A phenylalanine on a helix of the myosin heavy chain lies at the middle of this binding site, in a hydrophobic patch beside the open edge of a β-strand. The binder is a 76-residue miniprotein. All structures and binding effects described here are predicted by computation, and none has been measured.

Target sequence: MSRFLDLAEFGEAALYIRLTNLEHLAAKAQAFDGTKRSWLPDDVEAYVEVEVKELNGDKTTVETKDGRFLVVKEDDLQPMNPPKFDMMEDMAMLTHLNEASVLFNMRRRYSMWMVYTYSGLFCVAVNPYKWLPVYSTQVIAAYKGRRRLETPPHIYAVADNAYTDLLKNRENQSMLITGESGAGKTVNTKRVIQYFAIVAALGENLKKGGL

Starting binder: NDTKYIIVVSDEIEVVVFEVNTDTEAIRLILLFAVEPDTEAELFAGVEAQIPGQADEAKALVRRETLRHFRVRLAQ

In silico complex, binder last:
């Protein structure tokens, strides 16, 4: 599936919101054998990639990327998604939706400083512990009035969709921001406030300026 | 009714209420409340103190946390 939003609308934020077409095409070109590659629980990395070498009853011999061979229960393995699903914007669209794949997808996106990811009804945010140029009037304008299915993951999309649904359905809306202490709840709440302050100001300017 | 509300609840630590007029599309922030209450009762007492004429509807919206709402889940 292709998402052909005009990244120029995001200005400098584009680098932190969506993969380039070149990166996307490179992922599609990778070879993948889903019958041999799986996720295995690991005490340090949570999950590591393994290659299945031999199935013997409920036991499976696997090889890690660093060449170690382990005998594990088949039930401990979780299937990997093909590379074309790398850095997926909505994890509900993964072929294999499991803890390992969700964590991997978020880590991959975080490595590119794309800190928002959809997961069905949720928008998952990872605290980057630094400023990113993804919060501006230009970015707000790019999200205003657009459907979630057509927008890259961002707290602004969540805010706008609530506002749009309120107007269309004439119903109160609620947004719940959850997470552990220090995960960025206040930061994202402030960005929702920012979003509506700018949207309100844009509405005022249109009335004053005359269209 | 022309007036509807968007409630933003941050794990019951912060509560923000936006009032939206559905005819004019005007948005107004009417409550910004940051608390670390020990109980749900303390949270609602703060809401009542800040918007007494609107407290019942705001309380109902805060209680209704799952339906027809948008969620942000924060991960570390």
């Amino acid at each position: 599936m292709s998402r052909f939003l005009d990244l120029a609308e995001f200005g400098e934020a584009a680098l932190y919101i969506r993969l380039t077409n070149l990166e996307h095409l490179a992922a599609k070109a990778q070879a993948f054998d889903g019958t041999k590659r799986s996720w295995l629980p690991d005490d340090v990395e949570a999950y590591v990639e393994v290659e299945v070498k031999e199935l013997n009853g409920d036991k499976t011999t696997v090889e890690t990327k660093d060449g170690r061979f382990l005998v594990v229960k088949e039930d401990d393995l979780q299937p990997m998604n093909p590379p074309k699903f790398d850095m997926m914007e909505d994890m509900a669209m993964l072929t294999h939706l499991n803890e390992a794949s969700v964590l991997f997808n978020m880590r991959r996106r975080y490595s590119m400083w794309m800190v928002y990811t959809y997961s069905g009804l949720f928008c998952v945010a990872v605290n980057p512990y630094k400023w990113l140029p993804v919060y501006s009037t230009q970015v707000i304008a790019a999200y205003k009035g657009r459907r979630r299915l057509e927008t890259p993951p961002h707290i602004y999309a969540v805010a706008d969709n609530a506002y749009t649904d309120l107007l269309k359905n004439r119903e109160n809306q609620s947004m719940l921001i959850t997470g552990e202490s220090g995960a960025g709840k206040t930061v994202n709440t402030k960005r929702v406030i920012q979003y509506f302050a700018i949207v309100a100001a844009l509405g005022e300017n249109l009335k004053k300026g005359g269209l | 009714n022309d007036t509807k509300y968007i409630i933003v609840v941050s794990d019951e630590i912060e509560v923000v209420v936006f009032e939206v007029n559905t005819d004019t599309e005007a948005i107004r922030l009417i409550l910004l409340f940051a608390v670390e209450p020990d109980t749900e009762a303390e949270l609602f007492a703060g809401v009542e103190a800040q918007i007494p004429g609107q407290a019942d509807e705001a309380k109902a919206l805060v209680r209704r946390e799952t339906l027809r709402h948008f969620r942000v889940r924060l991960a570390q």

That phenylalanine is target F196, and Y163, L166 and I193 share its patch. The binder's first strand pairs with the target backbone at Q173, M175 and I177, while its second and third strands cover the patch. Each variant is compared with the template, meaning the best design so far.

## Variant 1: F18M

Predicted affinity decreases with F18M. On the binder's second strand, F18 rests against target I193 and F196, whereas methionine reaches only F196. Binder I27 gains a contact with target A200, but a flexible chain probably covers the patch less well than a broad ring. F18 stays.

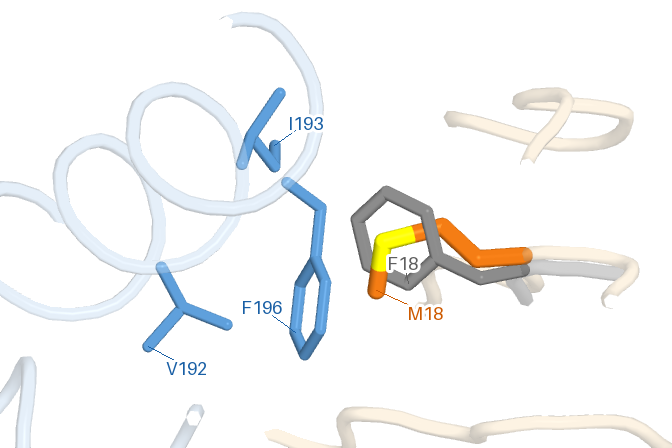
F18M, with the old side chain in gray, the new one in orange, and target V192, I193 and F196 in blue. Dashes in these pictures mark polar contacts in a single prediction; some don't hold up in repeat predictions, and the text doesn't count them.

## Variant 2: V8N

V8N makes predicted binding much weaker. V8 sits on the binder's pairing strand, against target M175 and I177. The variant cannot be placed reliably on the target, so its contacts are unknown. A likely cost is burying a polar amide among side chains that cannot replace its hydrogen bonds to water.

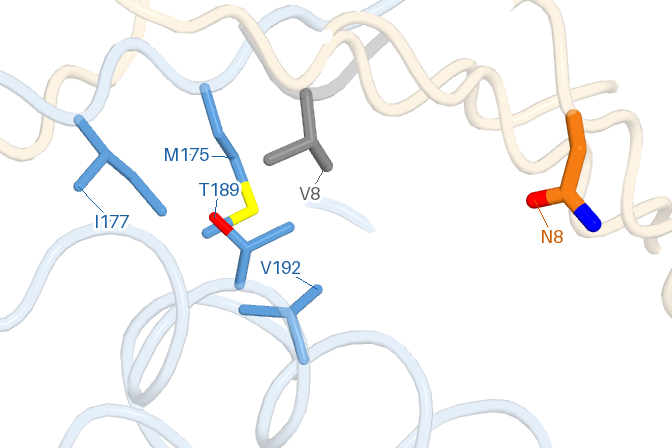
V8N, superimposed on the template's pose, with target M175, I177, T189 and V192.

## Variant 3: E25G

With E25G, predicted affinity increases. This third-strand position keeps its backbone hydrogen bond to target Y163 and gives up its contact with L167. Elsewhere, binder I27 reaches target A200, and binder D11 trades a salt bridge with target K185 for a hydrogen bond to the G179 backbone. Glycine's conformational freedom may let the strand settle more comfortably. This variant becomes the template.

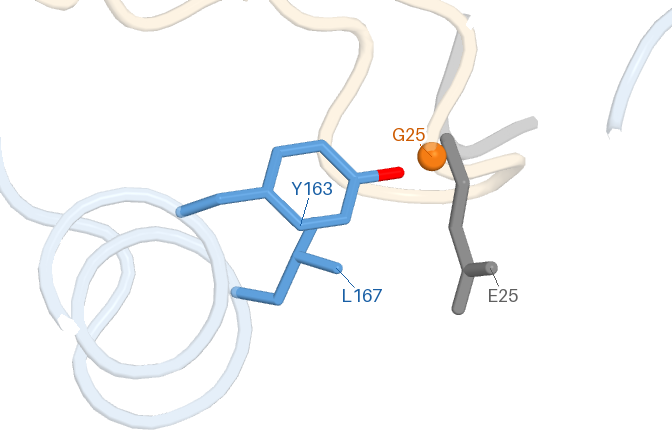
E25G beside target Y163 and L167.

## Variant 4: S10L

Predicted affinity decreases sharply with S10L. On the first strand, serine only grazes target I177, K185 and T189. Leucine presses against the latter two, but hydrogen bonds from binder D11 to target G179 and from binder E14 to target T186 disappear. The added bulk may push these neighbors out of position.

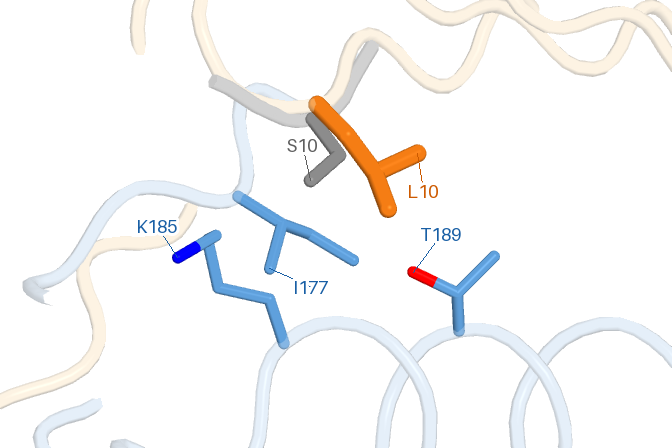
S10L with target I177, K185 and T189.

## Variant 5: S10T

S10T leaves predicted binding about the same. Threonine makes firmer contact with target K185 than serine does, and binder D11 regains its salt bridge to that lysine. Binder R71 adds a backbone hydrogen bond with target C123, while binder I27 loses target A200. The gains and losses may cancel, and the template keeps serine.

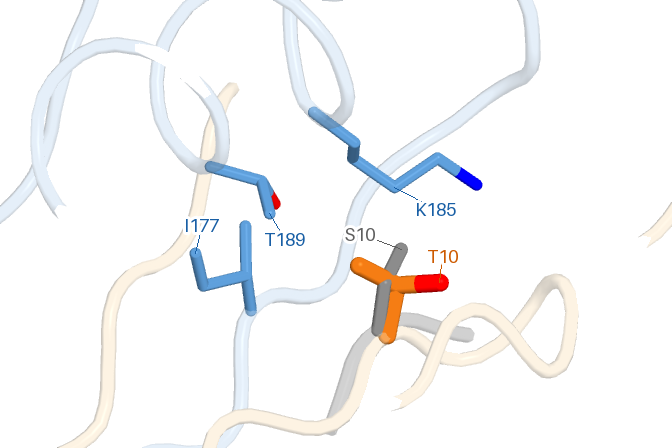
S10T near target I177, K185 and T189.

## Variant 6: V72L

Predicted binding is much stronger with V72L, near the end of the binder's second helix. Although V72 touches the target in the starting model, it has no consistent contact in the template, and leucine only brushes target L176. Target K185 regains its salt bridge with binder D11 and loses contact with binder E12.

These small shifts do not explain so large an effect. One possibility is that leucine, which suits helices better than β-branched valine, steadies the binder itself. The template now carries E25G and V72L.

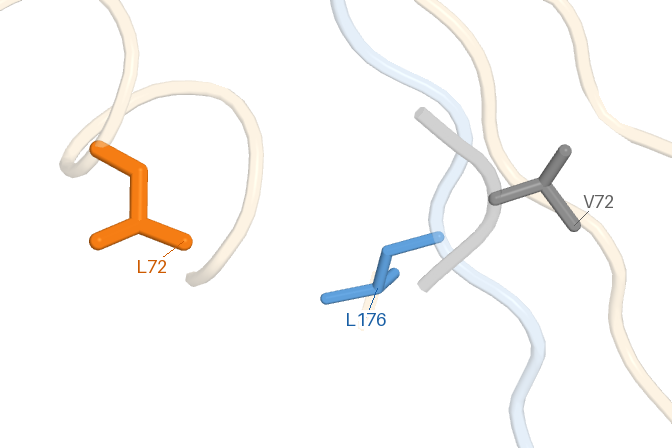
V72L and target L176, with the previous binder superimposed on the new pose.

## Variant 7: I27L

I27L decreases predicted affinity. Both side chains reach from the third strand to target Y163 and F196, but leucine touches V199 in place of A200. Since the two are isomers, shape is the likely cause, perhaps together with isoleucine's greater preference for strands. I27 is retained.

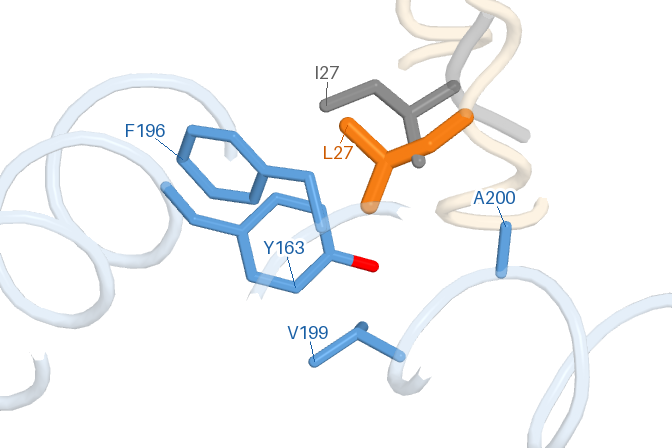
I27L among target Y163, F196, V199 and A200.

## Variant 8: E65D

The change E65D gives far weaker predicted binding. From the second helix, glutamate lies against target S174 and hydrogen-bonds to it, while aspartate holds no lasting contact. The binder also shifts, and its I7 loses S174. Aspartate has the same charge but is one methylene shorter, which suggests that reach matters here.

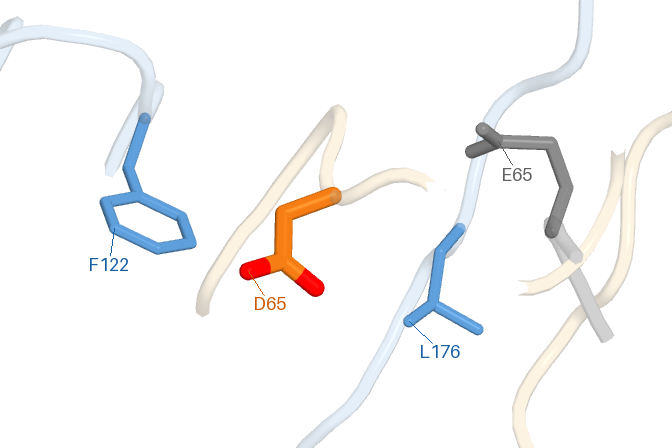
E65D with target F122 and L176, the template superimposed on the new pose.

## Variant 9: S10T

On the template that now includes V72L, S10T greatly decreases predicted affinity. Threonine keeps serine's slight contacts with target I177 and T189 and adds one with K185. Binder E12 takes over from D11 in lying against K185, and binder I7 and L61 lose target S174 and N172, respectively.

The same change was neutral earlier, so tolerance for an extra methyl group seems to depend on the rest of the binder. Serine stays.

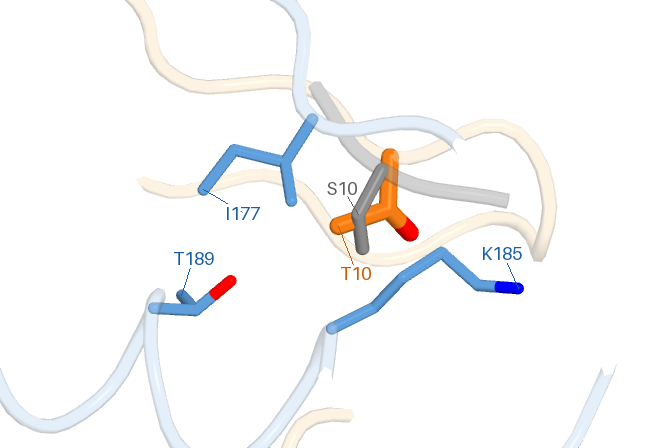
S10T in the binder carrying V72L, with target I177, K185 and T189.

## Variant 10: L61V

Predicted binding becomes much weaker with L61V. Either residue touches target N172 from the second helix, but with valine, binder E57 loses its hydrogen bond to N172. The contacts of binder I7 with target S174 and binder D11 with target G179 also go. A shorter, β-branched residue may seat the helix differently, disturbing contacts some distance away.

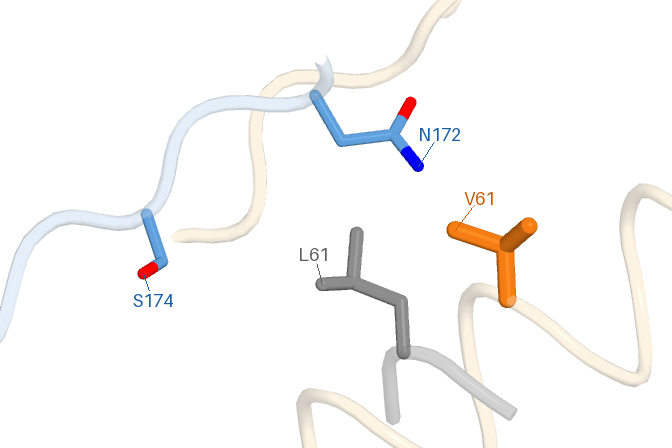
L61V beside target N172 and S174.

## Variant 11: E14Y

E14Y brings a large decrease in predicted affinity. The second-strand glutamate hydrogen-bonds to target T186, whereas tyrosine lies against T189. A carboxylate is a good acceptor for a threonine hydroxyl, and the ring's new contact apparently cannot make up for that bond.

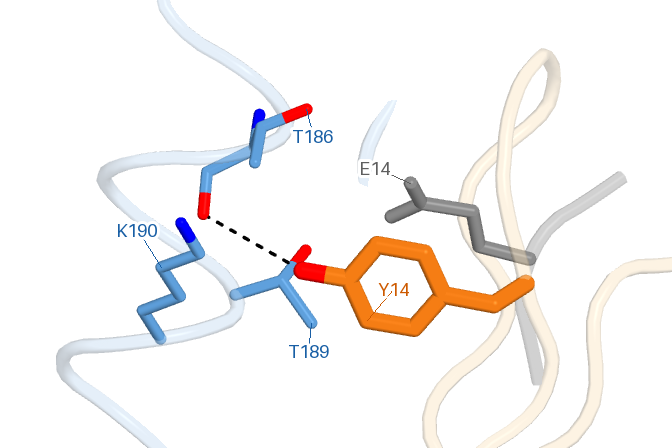
E14Y with target T186, T189 and K190.

## Variant 12: I6T

With I6T, predicted binding is far weaker. I6 extends from the pairing strand into the cluster of target Y163, L166 and F196. No dependable pose emerges for the variant, so the new contacts are unknown. Threonine preserves the β-branch, which points to its smaller size and polar hydroxyl as the probable causes.

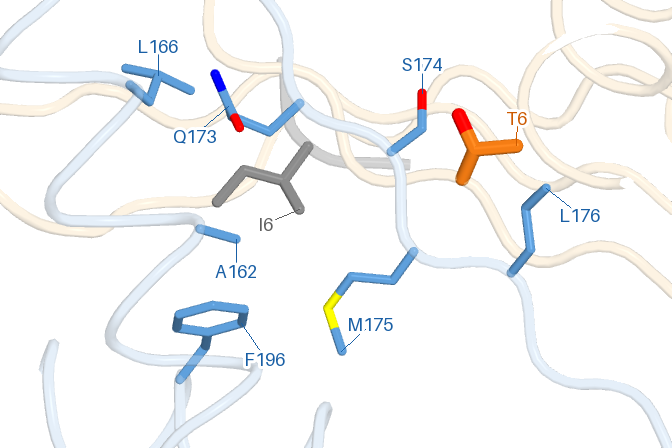
I6T, superimposed on the template's pose, with target residues including A162, L166, M175 and F196.

## Variant 13: G25L

G25L decreases predicted affinity steeply. Leucine touches target L167, as the original glutamate did, but the backbone hydrogen bond to target Y163 is lost. New contacts from binder T22 to target L167 and binder I27 to target V199 do not compensate. Taken together, the three residues tried here suggest that backbone placement counts for more than covering L167, and glycine remains.

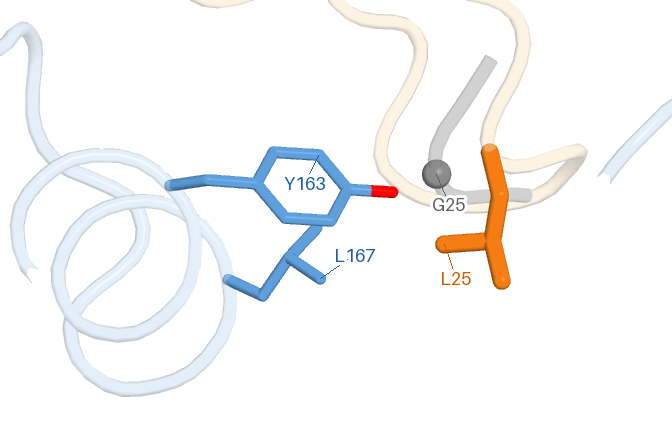
G25L beside target Y163 and L167.

## Variant 14: V9L

Much weaker predicted binding follows from V9L. The first strand keeps its backbone hydrogen bonds to target M175 and I177, but the side chain no longer rests on L176. Valine's compact branch probably suits both the strand and that neighbor, so a larger hydrophobic residue need not make more contact.

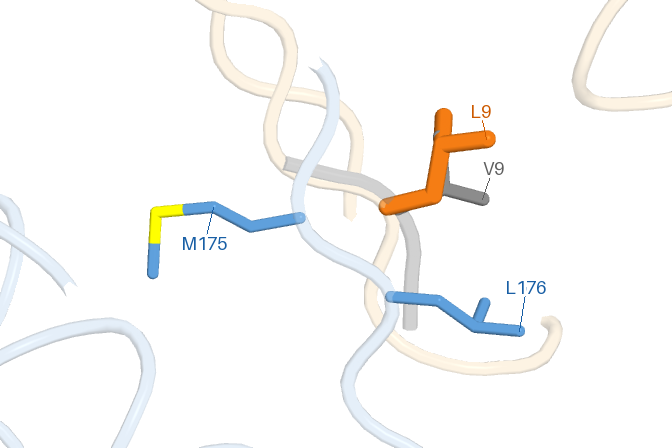
V9L with target M175 and L176.

## Variant 15: K4E

Predicted affinity is essentially unchanged by K4E. Early in the first strand, both residues lie along target L166, R170 and E171, and glutamate adds a hydrogen bond to the N172 backbone. Tolerance of a charge reversal suggests that the nonpolar stem of the side chain matters more than its tip. The template keeps K4.

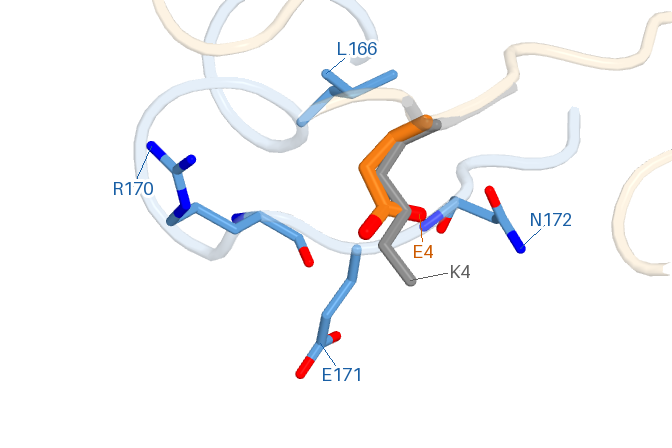
K4E among target L166, R170, E171 and N172.

## Variant 16: T22M

T22M has little effect on predicted binding. From a binder loop, threonine skims target L166 and L167, while methionine lies against both and reaches R170. Binder I27, however, loses target A200. That loss, or the cost of ordering a flexible side chain, may offset the added contact, and the change is not kept.

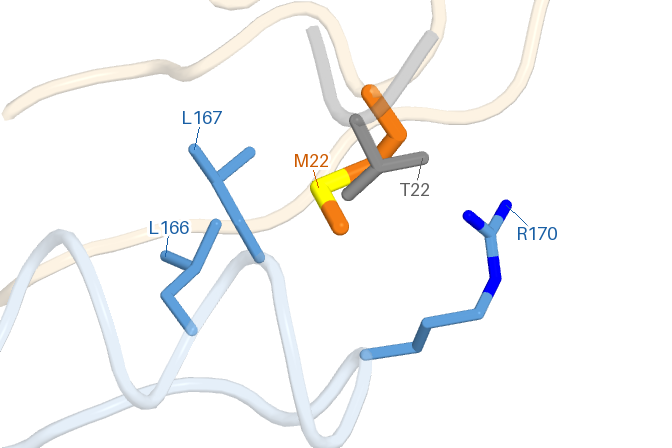
T22M near target L166, L167 and R170.

## The resulting design

The best design is variant 6, which carries E25G and V72L. Its complex is modelled with confidence, and its predicted binding is much stronger than that of the starting binder.

Final sequence: NDTKYIIVVSDEIEVVVFEVNTDTGAIRLILLFAVEPDTEAELFAGVEAQIPGQADEAKALVRRETLRHFRLRLAQ

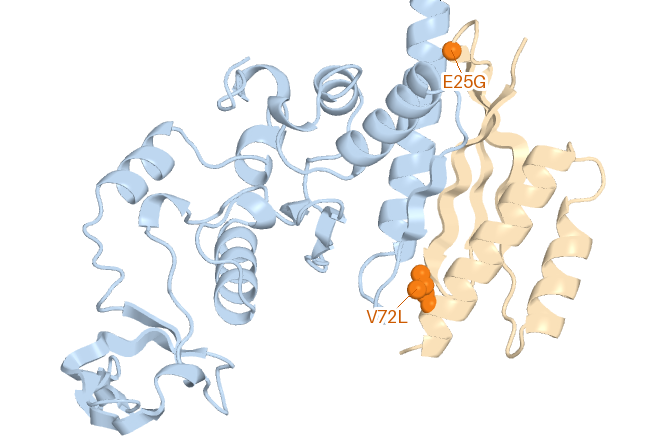
The final complex, with the target in pale blue, the binder in pale orange, and the changes E25G and V72L as orange spheres.

## What this target wants

The predictions favor a binder strand paired with target Q173, M175 and I177, carrying hydrophobic, β-branched side chains at I6, V8 and V9. Over the patch around target F196, they favor an aromatic ring at binder position 18 and isoleucine at 27. Polar contacts appear to need a suitable length and chemistry, as with binder E65 to target S174 and binder E14 to target T186.

Within the binder, the preferred residues are small at 10 (serine) and 25 (glycine), with leucine at helix positions 61 and 72. Positions 4 and 22 each tolerate the one alternative tried. The predictions argue against polar residues at 6 and 8, bulk at 10 and 25, and shorter side chains at 61 and 65. Even conservative swaps to leucine at strand positions 9 and 27 decrease predicted affinity.